Designing a minibinder against a bacterial HIT domain protein

The target is a bacterial HIT domain-containing protein, a member of the histidine triad family. The sequence used here may be just one domain of it.

Target sequence: MNTKTVFQQIINKEIPSNIIYEDQLCIIIEDISPQAPIHYLAIPKKMIKGISDLNDNEDKDILGHMMISIKNQMTKMNINDYRLVINNGSEAGQTVFHLHIHILANRTLGWPPG

The binder is a helical minibinder of 86 residues.

Starting design: GRSRRELRREIRSAAAQLKYVFKLAARESGLDSSDFDDFGPTPGSVENAYADVKARVDPEIFKKAEEPIKEYYEELKELLEEEEAQ

Modelled complex:
Amino acid sequence: MNTKTVFQQIINKEIPSNIIYEDQLCIIIEDISPQAPIHYLAIPKKMIKGISDLNDNEDKDILGHMMISIKNQMTKMNINDYRLVINNGSEAGQTVFHLHIHILANRTLGWPPG
Amino acid sequence: GRSRRELRREIRSAAAQLKYVFKLAARESGLDSSDFDDFGPTPGSVENAYADVKARVDPEIFKKAEEPIKEYYEELKELLEEEEAQ
């Protein structure tokens, strides 16, 4: 029985999603439940359950790559103001245990968060 | 074995993922996926979303994606019942 996360299924093209960007290391998709006019998810293709599960020796490059990919997409789309959110653990609001970075834009975002 | 807290966490995660799949199915069927925004990741919320989606969408669209997550969700509920019976 395959217990892949929904994000793994999207990465494997087993179910459709609105793909904003994709390369060999990561994918950026629209969130199905947007909380802002722009709400994307940046997701590594390597299975990493959350930020606390990053491997010190292996995962620096993929995280750096994802941050640069996000920046490049925001620039390409002429989006100058955005917030990145990573929820780690269920108490912080993580519900899919496959690392993902929320990208929120195109509205005023409140402070404090949460 | 998993603790009761860990099992509840995994159950909530499986429920949230089923909600995500159902919202995708709704959008692909021309329905408004925001109709499902109020469902939480609790077991009761999953059961309500499942009934609503099956009534409104072609079940073949996302049947393959739903099946393993639903099986995992039900396995976790069974394990939690066993832990609570001890």

The site combines the target's N-terminal stretch, including V6, Q9 and I10, with loops bearing E14 to P16, I32 and S33, and T95 to F97. The binder starts with helix 1 lying across much of this surface and helix 3 beside target I15 and P16. All structures here are computed, and every verdict on binding comes from a prediction, not a measurement. Each round makes one or more replacements in the binder and is compared with the best design so far.

What does E67G do in helix 3? Predicted binding is stronger. Neither side chain holds a steady contact with the target, so any effect is probably indirect, perhaps through glycine's flexibility. Binder R12 gains a hydrogen bond to the backbone of target S90, and binder P68 settles against target Q9 and I15. Meanwhile binder F62 leaves target I15 and P16, and binder Q17 stops packing against target V6. E67G is carried forward.

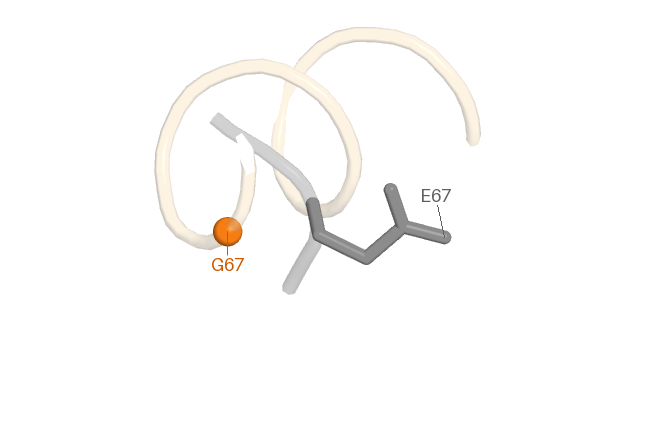
E67G, with no target residue near enough to draw; close-ups show the old side chain in gray, the new in orange and target residues in blue. Only one of the repeated predictions is pictured each time, with dashes for its possible hydrogen bonds; the discussion ignores those that don't recur across predictions.

What follows from E71D, a turn further along helix 3? Predicted binding is unchanged. The glutamate only grazes target T3 and Q9, and the shorter aspartate grazes T3 alone. There seems to be little to lose here, and E71 stays.

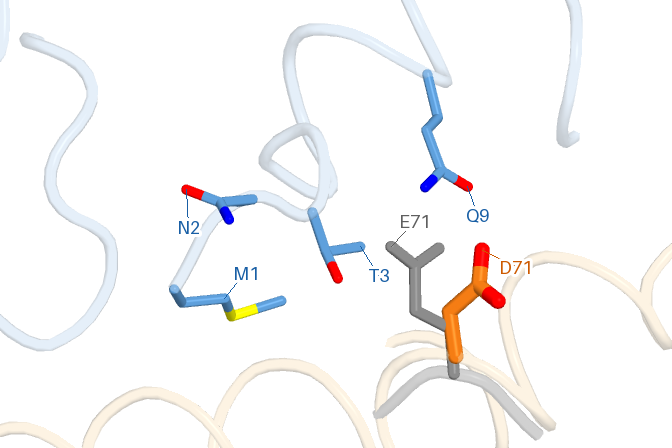
E71D with target M1, N2, T3 and Q9.

How does S13A fare in helix 1? It is expected to hurt. The serine rests against target F97 and hydrogen-bonds to the backbone of target T95. Alanine keeps the packing but has no hydroxyl, so the lost bond is the likely cost, one that a new contact between binder Q17 and target T5 does not repay. S13 is kept.

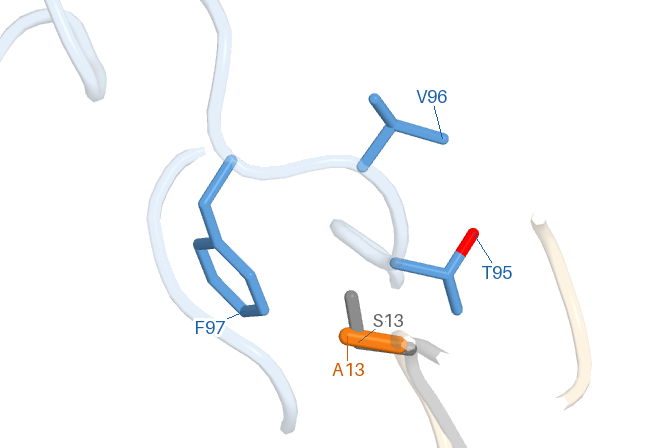
S13A with target T95, V96 and F97.

What about A16Q+Q17Y+E71Q, spanning helices 1 and 3? Predicted binding is much weaker. Binder Q16 still lies against target T95. Binder Y17 spreads over target M1, T5, V6 and V96, but gives up the glutamine's hydrogen bond to the V6 backbone. Binder Q71 gains packing on target T3 and a hydrogen bond to Q9, while binder R12 loses its bond to target S90. The lost backbone bonds may outweigh the added contact, though no single replacement can be blamed. All three are dropped.

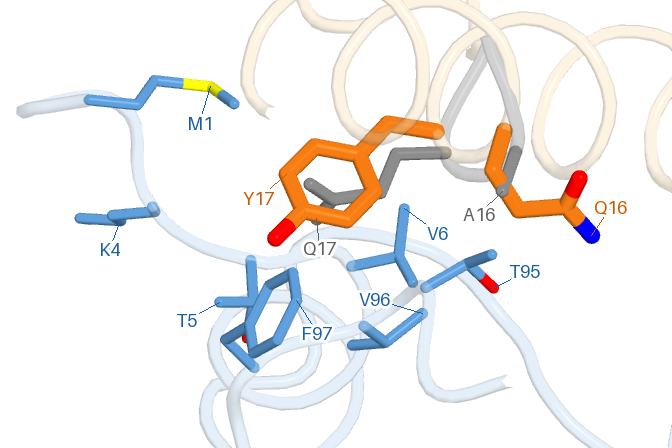
Q17Y+A16Q with target residues including M1, T5, V6, T95 and V96.

Does E28D, in helix 1, make a difference? Predicted binding stays about the same. The glutamate leans on target P16, which aspartate hardly reaches, and binder L24 loses touch with target I15. These contacts appear to count for little in this design, and E28 remains.

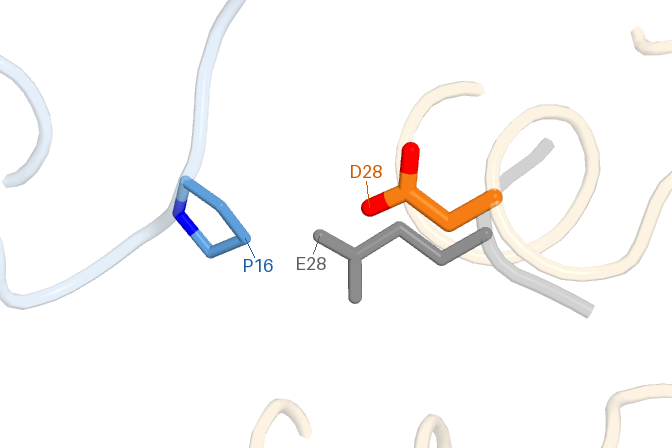
E28D with target P16.

What happens with Y72M in helix 3? Predicted binding is essentially unchanged. The tyrosine hydrogen-bonds to target Q9 and to the backbone of K4 and V6. Methionine gives up those bonds and packs against V6, as binder Q17 now does too. Nonpolar contact may be compensating for the polar contacts lost. The replacement is not adopted.

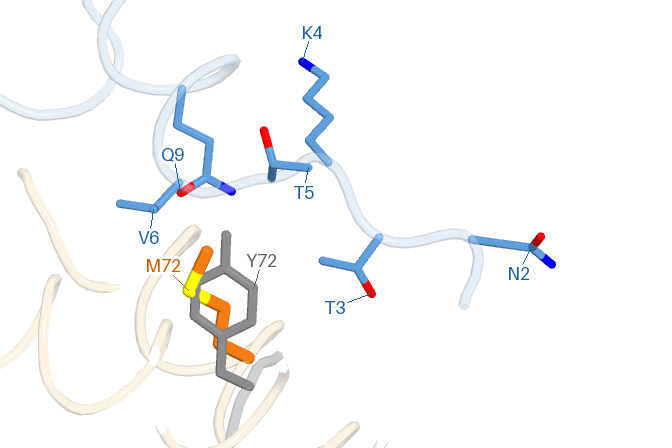
Y72M with target residues including T3, K4, V6 and Q9.

How does helix 1 take R9Y+S13L+R27F? The result is expected to be a far weaker binder. Beforehand, binder R9 lies against target S90 and F97, binder S13 bonds to the T95 backbone, and binder R27 lies against target I32. Afterwards the binder cannot be placed with confidence, so there are no new contacts to interpret. Leucine lacks the serine's hydroxyl and might crowd the loop, but the other replacements could matter as much. None is kept.

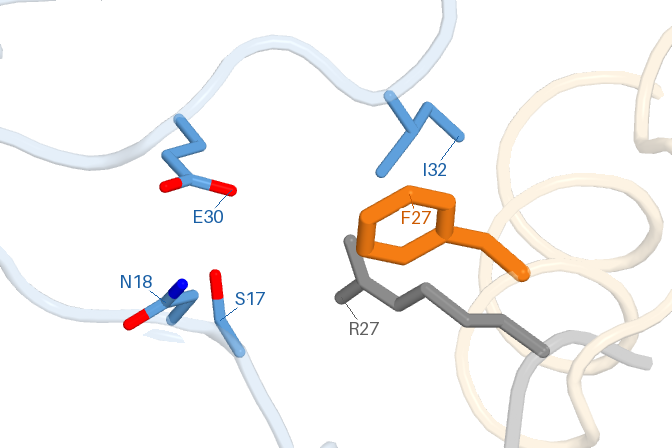
R27F with target S17, N18, E30 and I32.

What comes of L24F+K64R+A65V, in helices 1 and 3? Predicted binding is improved. At binder position 24, leucine's contacts with target I15 and I32 give way to phenylalanine's with P16. Binder positions 64 and 65 had no steady contact, and now R64 brushes target E14 and P16 while V65 brushes P16. Binder E28 leaves target P16, and binder Y20 leaves target F7. Aromatic rings often pair well with proline, so a better enclosure of P16 is plausible, but the credit belongs to the set. All three join E67G in the best design so far.

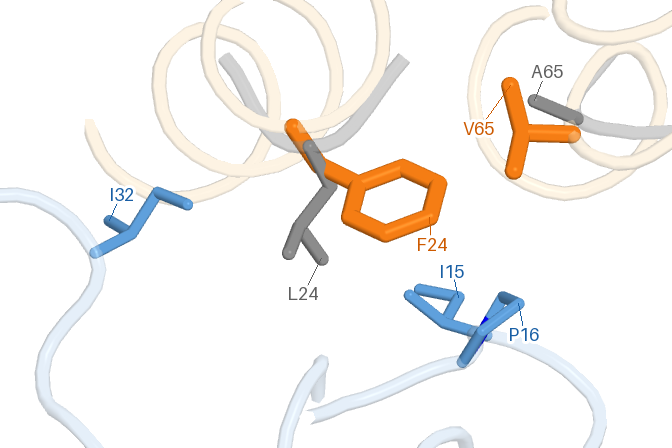
L24F+A65V with target I15, P16 and I32.

Where does S13D+A16P+E71T lead? Predicted binding is sharply reduced. Binder D13 still touches target F97 but loses the bond to the T95 backbone. The new proline touches T95 as alanine did, though proline tends to distort a helix. Binder E71, which by now hydrogen-bonds to target Q9, becomes a threonine that only skims T3. Packing also shifts elsewhere, with losses at target F97, V96 and I32 and gains at T5, P16 and, through another binder residue, I32. With several possible causes, the set is discarded.

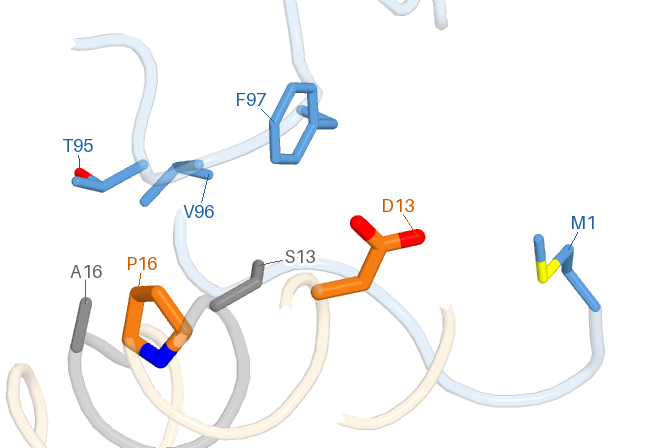
S13D+A16P with target M1, T95, V96 and F97.

What is the effect of P68E in helix 3? Predicted binding is weaker. Both side chains pack against target Q9 and I15, but glutamate brings a negative charge close to target E14. Repulsion is the likely explanation, and binder P68 stays.

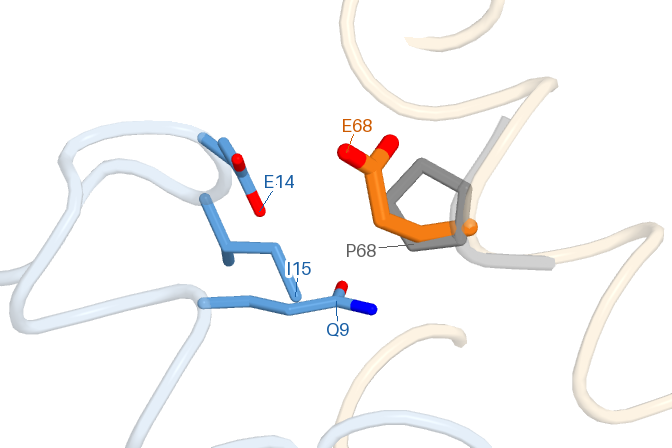
P68E with target Q9, E14 and I15.

How does Y72H, also in helix 3, turn out? It is expected to help a great deal. Histidine keeps the tyrosine's packing on target V6 and its hydrogen bond to Q9, while dropping the T3 contact and the bonds to the K4 and V6 backbone. Binder E75 leaves target M1, but binder F24, R64 and P68 gain packing on target I15, P16 and E14, respectively. The compact ring may let the binder sit more snugly. Methionine brought no gain in an earlier design, so retaining the Q9 bond may matter too. Y72H is carried forward.

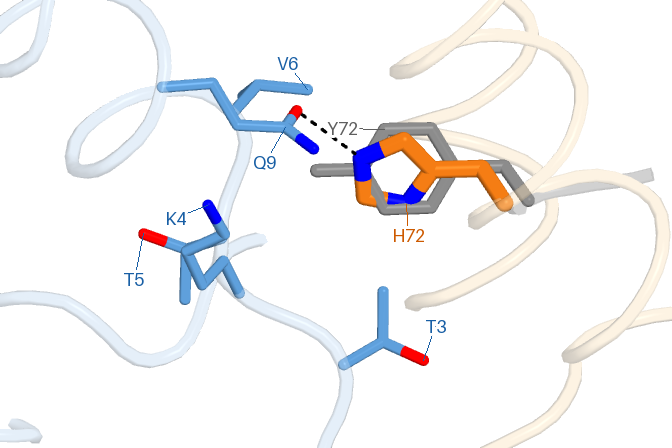
Y72H with target T3, K4, T5, V6 and Q9.

Does K70R, nearby in helix 3, change anything? Predicted binding holds level. One positive side chain replaces another, and neither makes steady contact with the target. K70 is retained.

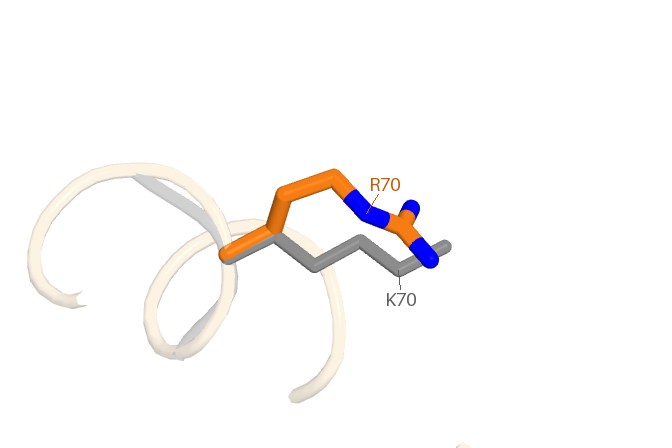
K70R, with no target residue close enough to draw.

What does R64F do in the same helix? This design is expected to be a weaker binder. Phenylalanine packs against target P16 just as arginine does, while binder K23 loses contact with target I32. The contacts give no clear explanation, although a positive side chain may be more at home near target E14. R64 stays.

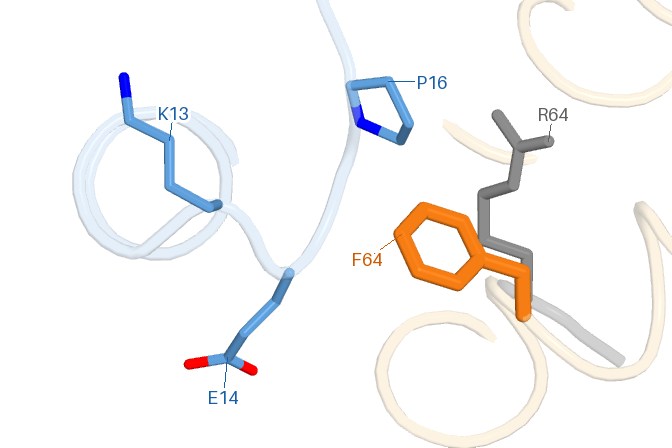
R64F with target K13, E14 and P16.

And I61V, a turn earlier in helix 3? Predicted binding is much the same. Neither branched side chain steadily touches the target, and a renewed contact between binder E75 and target M1 brings no evident benefit. I61 is kept.

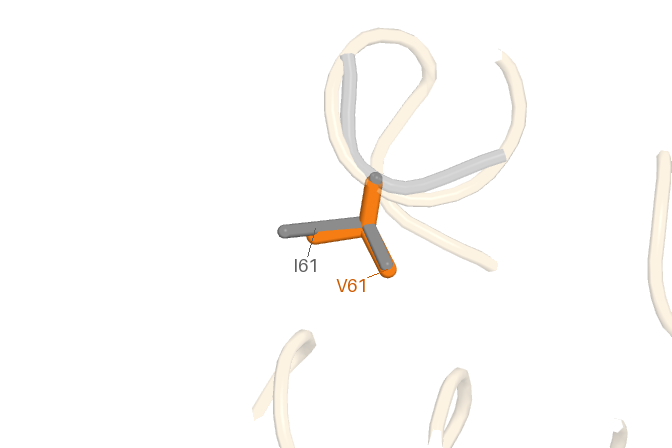
I61V, with no target residue within drawing range.

What is the result of A16E+Y20F+F24A in helix 1? Overall, predicted binding is unchanged. Binder E16 lies against target T95 as alanine did. Binder F20 keeps the tyrosine's contacts with target V6, I10 and I32 and adds F7. Binder A24 only skims target I15, P16 and I32, giving up the ring's packing on the first two. Binder E28 returns to target P16, however, and binder R27 forms a salt bridge with target E30. Gains may offset losses, so F24 does not look indispensable. The set is not adopted.

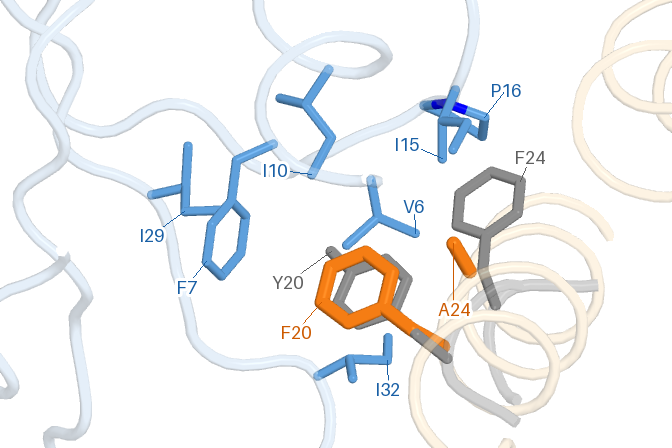
Y20F+F24A with target residues including V6, F7, I10, I15, P16 and I32.

What about S33P, in the binder's loop after helix 1? Predicted binding is about as before. Neither serine nor the more rigid proline holds a steady target contact here, and the serine remains.

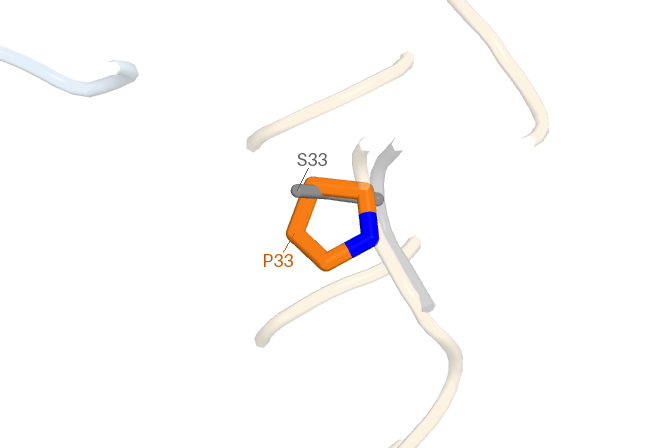
S33P, with no target residue near enough to show.

The best design overall carries L24F+K64R+A65V+E67G+Y72H. Its predicted binding is far stronger than the starting design's, and its interface is modelled with confidence.

Final design: GRSRRELRREIRSAAAQLKYVFKFAARESGLDSSDFDDFGPTPGSVENAYADVKARVDPEIFKRVEGPIKEHYEELKELLEEEEAQ

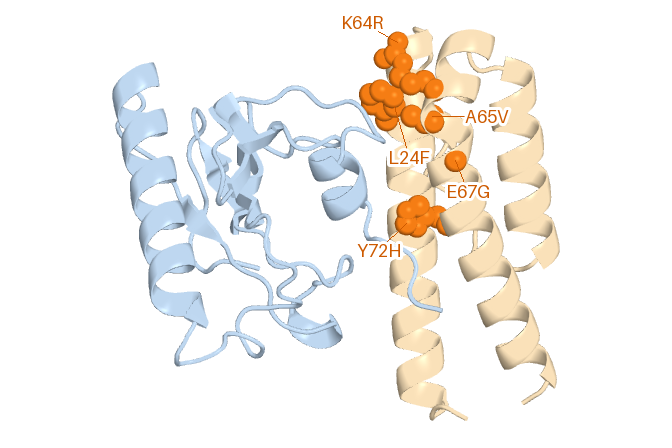
The final complex, with the target pale blue, the binder pale orange and side chains that differ from the start as orange spheres.

What does this target want from a binder? In helix 1, the predictions favor serine at 13, which bonds to the backbone of target T95 and rests against F97. Glutamine at 17 bonds to the target V6 backbone and seems worth keeping, though it was only replaced within a set. An aromatic ring at 20 covers target V6, I10 and I32, and F24 covers I15 and P16, although alanine at 24 is tolerated alongside other changes. The long side chains of binder R9, K23 and R27 lie against target F97 and I32, and binder R5 pairs with target E91, but none was tested alone.

In helix 3, the predictions most clearly favor histidine at 72, against target V6 and Q9. They also prefer proline to glutamate at 68, arginine to phenylalanine at 64, and glycine to glutamate at 67, which appears to act indirectly. The replacements tried at binder positions 33, 61 and 70 make little difference.

The predictions argue against losing the hydroxyl at binder position 13 and against a negative charge at 68, although binder E71 is tolerated near the same target E14. Proline within helix 1 and bulky replacements at 9, 13, 17 and 27 also deserve caution, on the weaker evidence of combined rounds.